# Swapping side chains on a minibinder for a Eubacteriales ATP-binding protein

The binder covers a mostly helical surface on an ATP-binding protein from Eubacteriales. Exposed methionines and other hydrophobic side chains lie among charged ones there, next to a long loop.

Target sequence: MTQRTFDAVRENLDQVLTFLDSQLENWDCPMRVQMQLDVAVEELFVNIASYAYVDKTGIADITIELLPGQVVQITFRDSGIPYNPLEKPDPDITKPAEEREIGGLGIYIVKKSMDEVLYRYEDGQNILTIRKAF

Starting binder, 88 residues: MSELRRALRDAGLRLTFDDEHDLAVLLDLRRNEAVVFSSDELAGADFRDPESAAQAILRVVERHLGDDAARRLVAALRARFPDFRPRR

In silico complex, binder last:
């Protein structure tokens, strides 16, 4: 289990992805799964950076673990506004790809690329967990 | 293999997968665009081999996102793999 805390700002995304990549490389994680995890982590971190904190800079706490059975688990914690992104309606995929915003596909992509996505709100924190077996 | 993922990020691109539905998703963050296509278009690629993966990814980027995205990816790939050459 490895944990890091980041200011929840888009400028820290490269540091977050480097933190993730170093763990996945240590575990000999297949490239296809690394790509899925990179995109998912980017979407979730950017959502915290963009929307969790109104008029202030907040903290994102990111924990990365390798569970028994070769399951990557990543947990995001923030103390922002309570918000469950899993309750968003699925995007309208009938639109041409060039008209869809990436943000409108973000949580849909996370849900479809991960084995599990779990949300809870506890002790003043949003807690979002993703899992992917490899 | 992380160099290939970093080349994609340097080009403003992301590639991911919905394994349940056999779909691939390409994102162009510089143009704020997304394309969904059959992962069968990547079936011939060996993702354990960076050269094979890079050529296959470049092909689907050119096909689905066009020449601008493909040129960005070639430039990013050459910055990290100096001997990289696009195949036809």
């Amino acid at each position: 289990m490895t944990q890091r805390t980041f200011d929840a700002v888009r400028e820290n995304l490269d540091q977050v992805l480097t933190f993730l990549d170093s763990q996945l490389e240590n575990w000999d994680c297949p490239m296809r799964v690394q790509m899925q995890l990179d995109v998912a982590v980017e979407e979730l971190f950017v959502n915290i950076a963009s929307y969790a904190y109104v008029d202030k800079t907040g903290i994102a706490d990111i924990t990365i673990e390798l569970l028994p059975g070769q399951v990557v688990q990543i947990t995001f914690r923030d103390s922002g506004i309570p918000y469950n992104p899993l309750e968003k309606p699925d995007p309208d995929i009938t639109k041409p790809a060039e008209e869809r915003e990436i943000g409108g596909l973000g949580i849909y992509i996370v849900k479809k690329s991960m084995d599990e996505v779990l949300y809870r709100y506890e002790d003043g924190q949003n807690i979002l967990t993703i899992r992917k077996a490899f | 293999m992380s160099e290939l993922r970093r080349a994609l990020r340097d080009a403003g691109l992301r590639l991911t997968f919905d394994d349940e539905h056999d779909l691939a998703v390409l994102l162009d963050l510089r143009r704020n665009e997304a394309v969904v296509f059959s992962s069968d278009e990547l079936a011939g690629a060996d993702f354990r081999d960076p050269e094979s993966a890079a050529q296959a990814i470049l092909r689907v980027v050119e096909r689905h996102l066009g020449d601008d995205a493909a040129r960005r990816l070639v430039a990013a790939l050459r910055a990290r793999f100096p001997d990289f050459r696009p195949r036809r």

The binder's first helix lies against target M31, Q34 and M35. Its first strand runs past target Q36 and V39, and its next strands reach target I109 and loop residue I102. All structures and outcomes here are computed, with each effect reflecting a prediction of the interface rather than a measurement. Every step makes swaps in the running best binder and is compared with it.

## Step 1: T16N and D18Q

Introduce T to N at position 16 and D to Q at position 18, and what you get is a large decline in predicted binding. Binder T16 originally rests on target V39, and binder D18 on target K112. The variant cannot be placed reliably on the target, so its contacts offer no explanation. The start remains the running best.

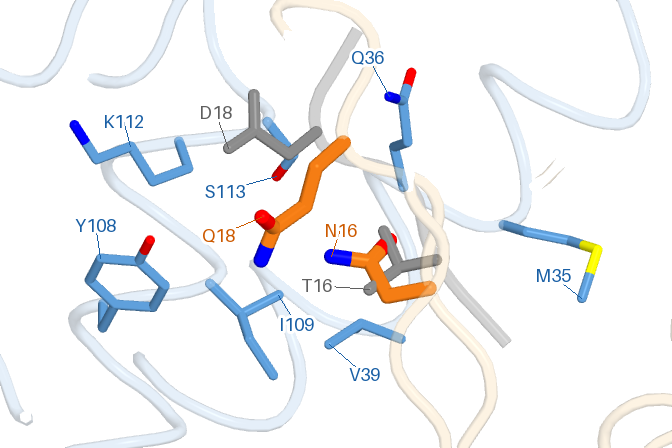
T16N and D18Q near target V39 and K112, with old side chains gray, new ones orange and target residues blue, as in all close-ups. These views use one predicted model apiece and draw its polar contacts as dashes; only those that persist from model to model count as bonds in the text.

## Step 2: F17L and N32D

With F to L at position 17 and N to D at position 32, modelled binding drops sharply. Leucine keeps the backbone hydrogen bond to target Q36 and still touches target R32, but loses the ring's packing against Q36. Binder D32 gives up asparagine's hydrogen bond to the backbone of target I102. Either loss could matter, and both swaps are dropped.

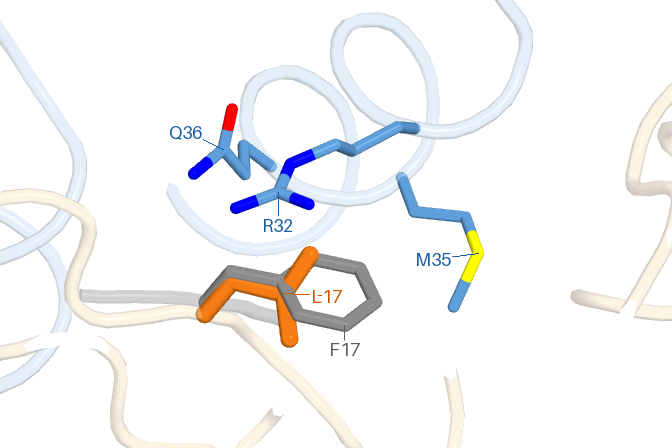
F17L beside target R32, M35 and Q36.

## Step 3: F17P, D18F and E33I

In the presence of F to P at position 17, D to F at position 18 and E to I at position 33, predicted binding is greatly diminished. Binder F18 reaches target I93 and I109 as well as K112, and binder I33 meets target E99. Proline, like leucine, loses the packing on target Q36 and is also poorly suited to strands, which may outweigh the added contacts. None of these swaps is kept.

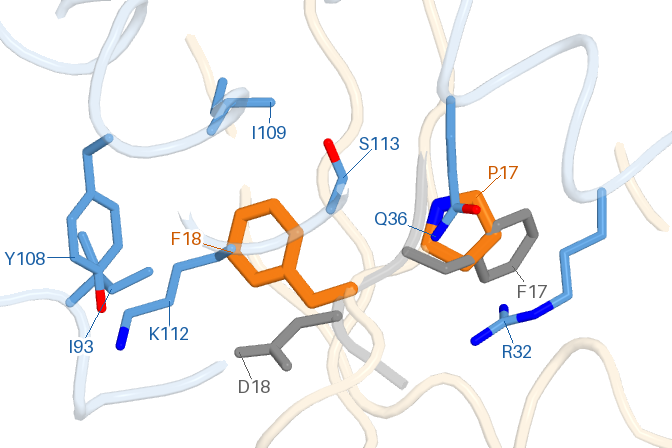
F17P and D18F near target R32, Q36, I93, I109 and K112.

## Step 4: R5L

Swapping R to L at position 5 has a clear consequence for predicted complex formation: a gain. Arginine forms salt bridges with target D21, E25 and D38 and a hydrogen bond with target Q34. Leucine gives these up, retaining only the packing on target Q34 and M35.

Exposed salt bridges often earn little because water competes for the charges. A compact, helix-friendly hydrophobic residue plausibly suits this spot better. This design becomes the running best.

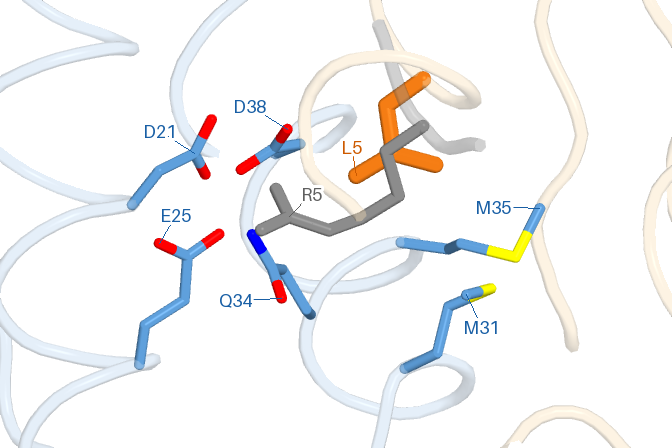
R5L among target D21, E25, Q34, M35 and D38.

## Step 5: F17N and D19G

In the model, F to N at position 17 with D to G at position 19 appears to compromise binding severely. Asparagine hydrogen-bonds to target Q36 but leaves target R32 and M35. Glycine gains a backbone hydrogen bond with target K112, while forfeiting aspartate's salt bridges to target R32 and K132 and its hydrogen bond to Q36. Lost packing and lost charge pairing may both contribute. The pair is discarded.

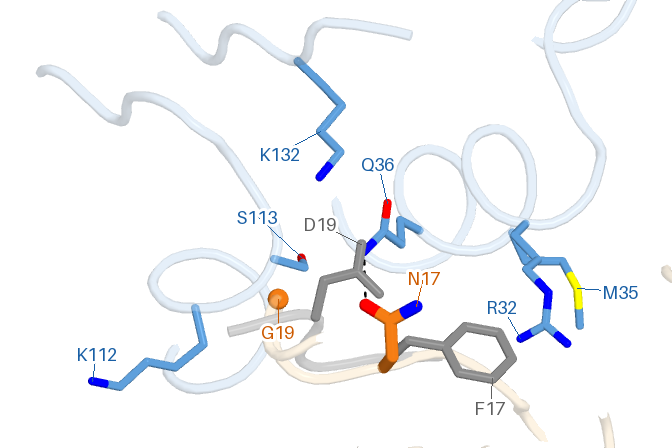
F17N and D19G near target R32, M35, Q36, K112 and K132.

## Step 6: V25I and V35G

Make V to I at position 25 and V to G at position 35, and you get no real shift in predicted binding. Isoleucine leans on target I109 just as valine does, and binder position 35 has no consistent partner before or after. The running best stands.

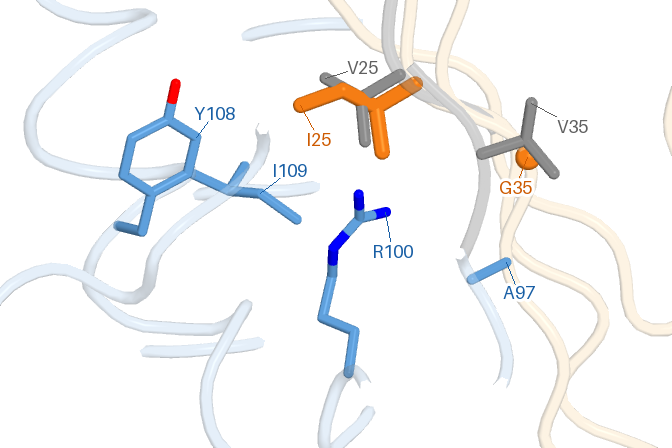
V25I and V35G near target A97, R100 and I109.

## Step 7: L27M

After L to M at position 27, binding holds steady, per the model. Methionine keeps leucine's contact with target I109 but loses target I102, suggesting some latitude in how this hydrophobic patch is covered. Leucine stays.

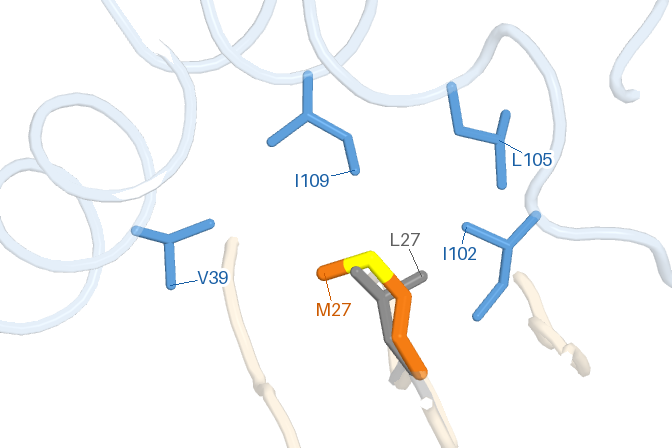
L27M beside target I102, L105 and I109.

## Step 8: V36I and S39Q

With V to I at position 36 and S to Q at position 39 present, predicted binding is enhanced. Isoleucine reaches target I93 where valine has no lasting contact, and glutamine hydrogen-bonds to target R32, which serine only grazes. Elsewhere, binder A34 gains a backbone hydrogen bond with target R100, and binder D18 and H21 engage target Y108 and K112, respectively. Longer reach may help, though neither swap is tested alone. Both enter the running best.

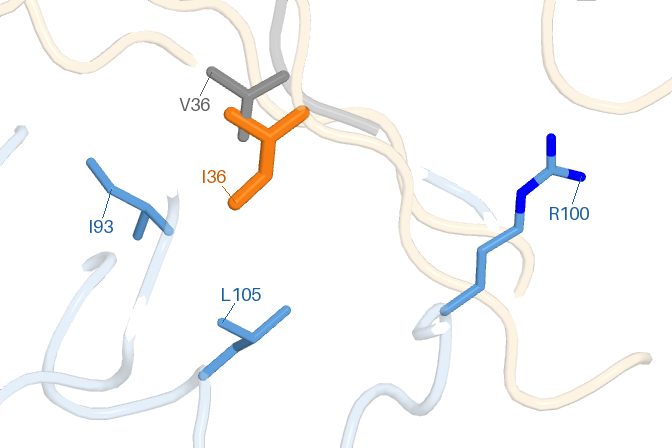
V36I near target I93, R100 and L105.

## Step 9: M1S, F17W and E33T

Swap M to S at position 1, F to W at position 17 and E to T at position 33, and the predicted consequence is a gain in binding. Tryptophan spans target R32, M35 and Q36, whereas phenylalanine in the running best misses M35. Serine sheds methionine's contacts with target D21 and E25, and threonine, like glutamate, only brushes the target loop.

Binder D19 and E20 also engage target K112, while binder H21 replaces I36 against target I93. The broader ring is a tempting explanation, but the swaps share the credit and are carried forward together.

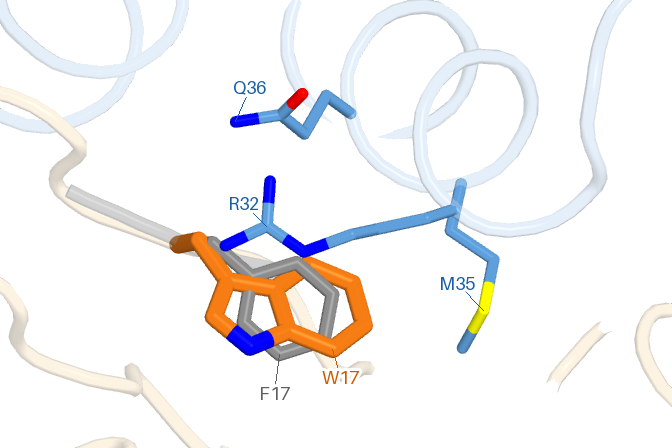
F17W against target R32, M35 and Q36.

## Step 10: T16I, A34V and L65H

Together, T to I at position 16, A to V at position 34 and L to H at position 65 are predicted to weaken binding greatly. Isoleucine keeps threonine's contacts with target V39 and I109. Valine presses on target R100 and L105 but loses alanine's backbone hydrogen bond to R100, and histidine loses a faint contact with target E99. Binder D18 and D19 lose interactions too, so extra bulk may be shifting the fit. The swaps are set aside.

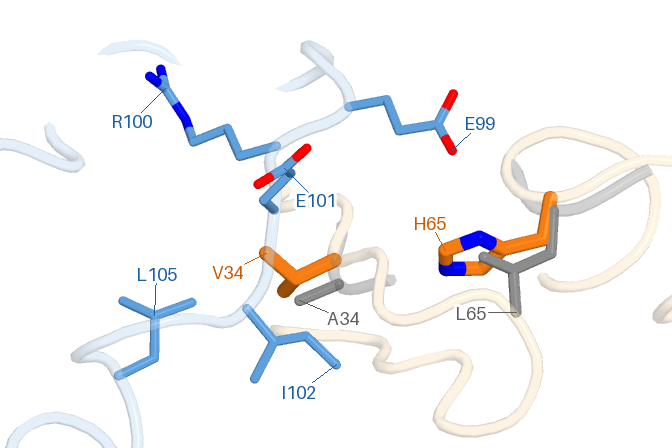
A34V and L65H near target E99, R100 and L105.

## Step 11: T33A

Introduce T to A at position 33 and predicted binding hardly shifts. Alanine settles against target E99, where threonine only skims target E99, R100 and I102. Threonine's hydroxyl seems dispensable, but the running best is unchanged.

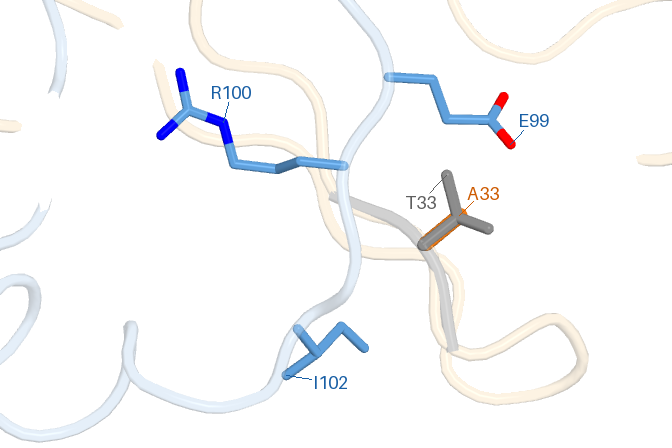
T33A beside target E99, R100 and I102.

## Step 12: T16L and I57Y

With T to L at position 16 and I to Y at position 57, modelled binding falls steeply. Leucine still touches target V39 and I109, and tyrosine turns isoleucine's glancing contact with target M35 into packing. However, binder L15 loses M35, and binder W17 loses its backbone hydrogen bond to target Q36. One or both larger side chains may displace the strand. Neither is kept.

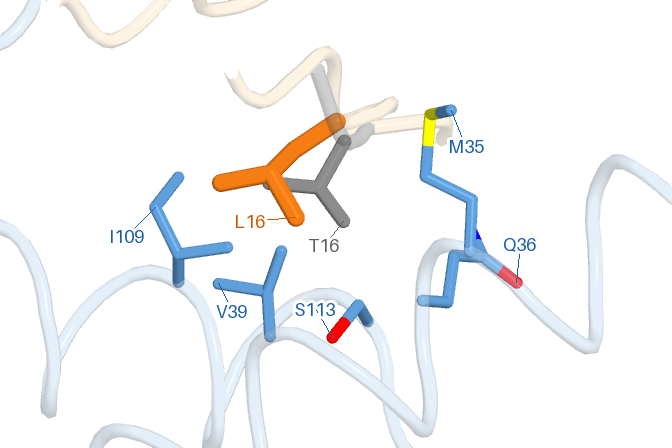
T16L near target Q36, V39 and I109.

## Step 13: W17F, N32D and R78K

In the presence of W to F at position 17, N to D at position 32 and R to K at position 78, predicted binding appears unaffected. Phenylalanine loses target M35 but holds target R32 and Q36. Aspartate preserves the backbone hydrogen bond with target I102, and binder position 78 stays out of contact.

Either ring therefore seems acceptable. Tolerance of D32 also points toward leucine as the problem in step 2, although the surrounding sequence differs. The running best stands.

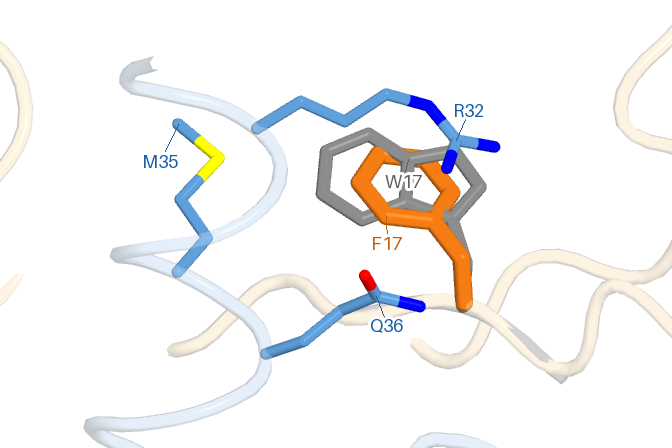
W17F beside target R32, M35 and Q36.

## Step 14: L8I

Swapping L to I at position 8 makes no real difference to predicted complex formation. Both isomers only graze target M35, and a new contact between binder L5 and target M31 brings no evident benefit. Leucine is retained.

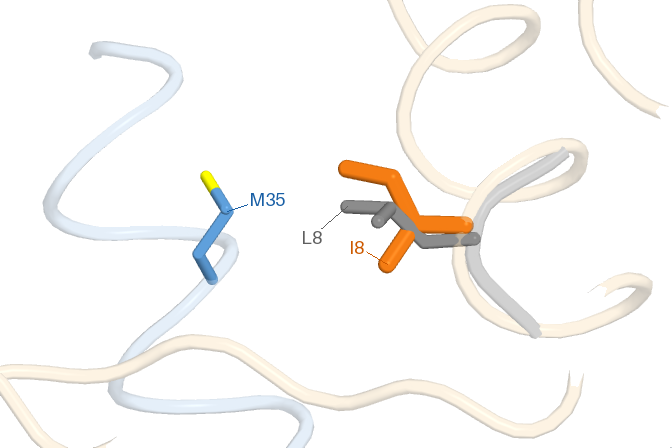
L8I near target M35.

## Step 15: L27F

In the model, L to F at position 27 appears neutral for binding. The ring adds target L105 to leucine's partners, target I102 and I109. Meanwhile, binder D28 approaches the like-charged target E99, and binder D18 and D19 lose contacts. Gains and losses may cancel, and the swap is not adopted.

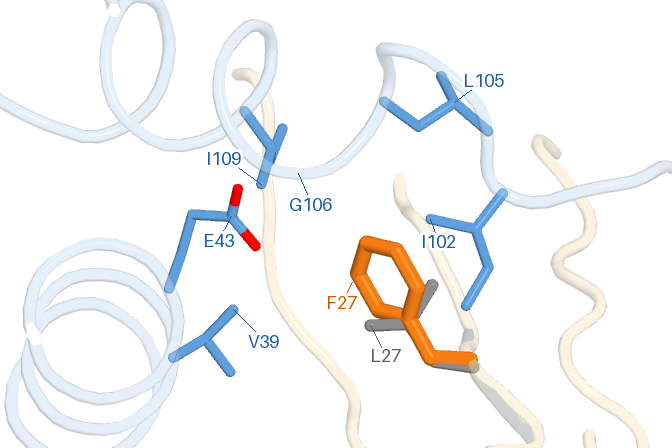
L27F among target I102, L105 and I109.

## Step 16: N32H

Make N to H at position 32 and you get essentially the same predicted binding. The hydrogen bond with target I102 persists, and since it joins backbone to backbone, it probably depends little on the side chain. Asparagine stays.

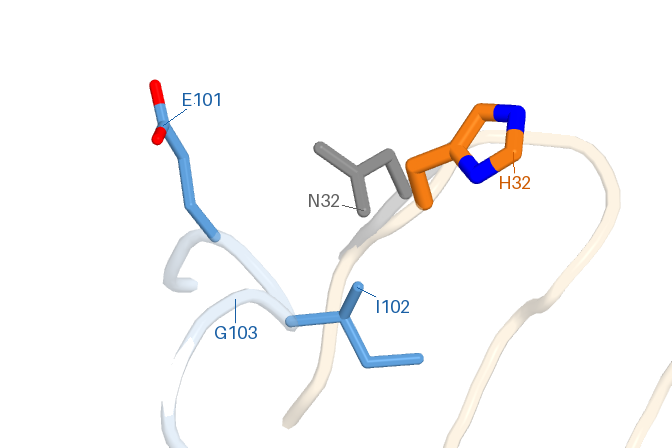
N32H beside target E101, I102 and G103.

## What this target wants from a binder

The overall best is the step 9 design, carrying M1S, R5L, F17W, E33T, V36I and S39Q. Its interface is modelled with confidence, and its predicted binding is far better than the start's.

Final binder: SSELLRALRDAGLRLTWDDEHDLAVLLDLRRNTAVIFSQDELAGADFRDPESAAQAILRVVERHLGDDAARRLVAALRARFPDFRPRR

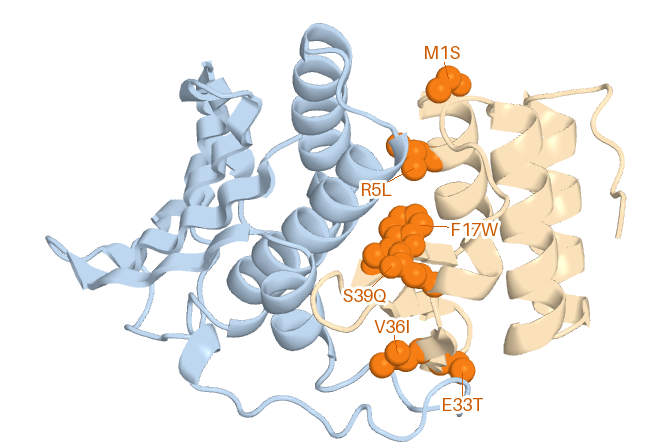
The final complex, with the target pale blue, the binder pale orange and side chains that differ from the start as orange spheres.

The predictions favor hydrophobic cover over target M31, Q34 and M35, supplied by binder L4, L5, L15 and F47. Leucine over arginine at position 5 is the only gain traced to a single swap. Binder position 17 appears to want an aromatic ring, F or W, against target R32 and Q36. Near target I109, hydrophobic side chains of varying size are tolerated at binder positions 25 and 27.

The best model also pairs complementary charges: binder R9 with target D21 and D38, binder R14 with target E42, binder D19 with target R32 and K132, and binder E20 with target K112. Binder Q39 offers a hydrogen bond to target R32. Along the target loop, binder positions 32, 34 and 36 bond through their backbones, and the side chains at 32 and 33 have some freedom.

The predictions argue against replacing binder T16, D18 or D19, removing the ring at 17, or adding bulk at 34 or 57. Each warning comes from combined swaps, so individual blame is uncertain. Extra contacts appear most useful when the binder's first strand keeps its seat on the target.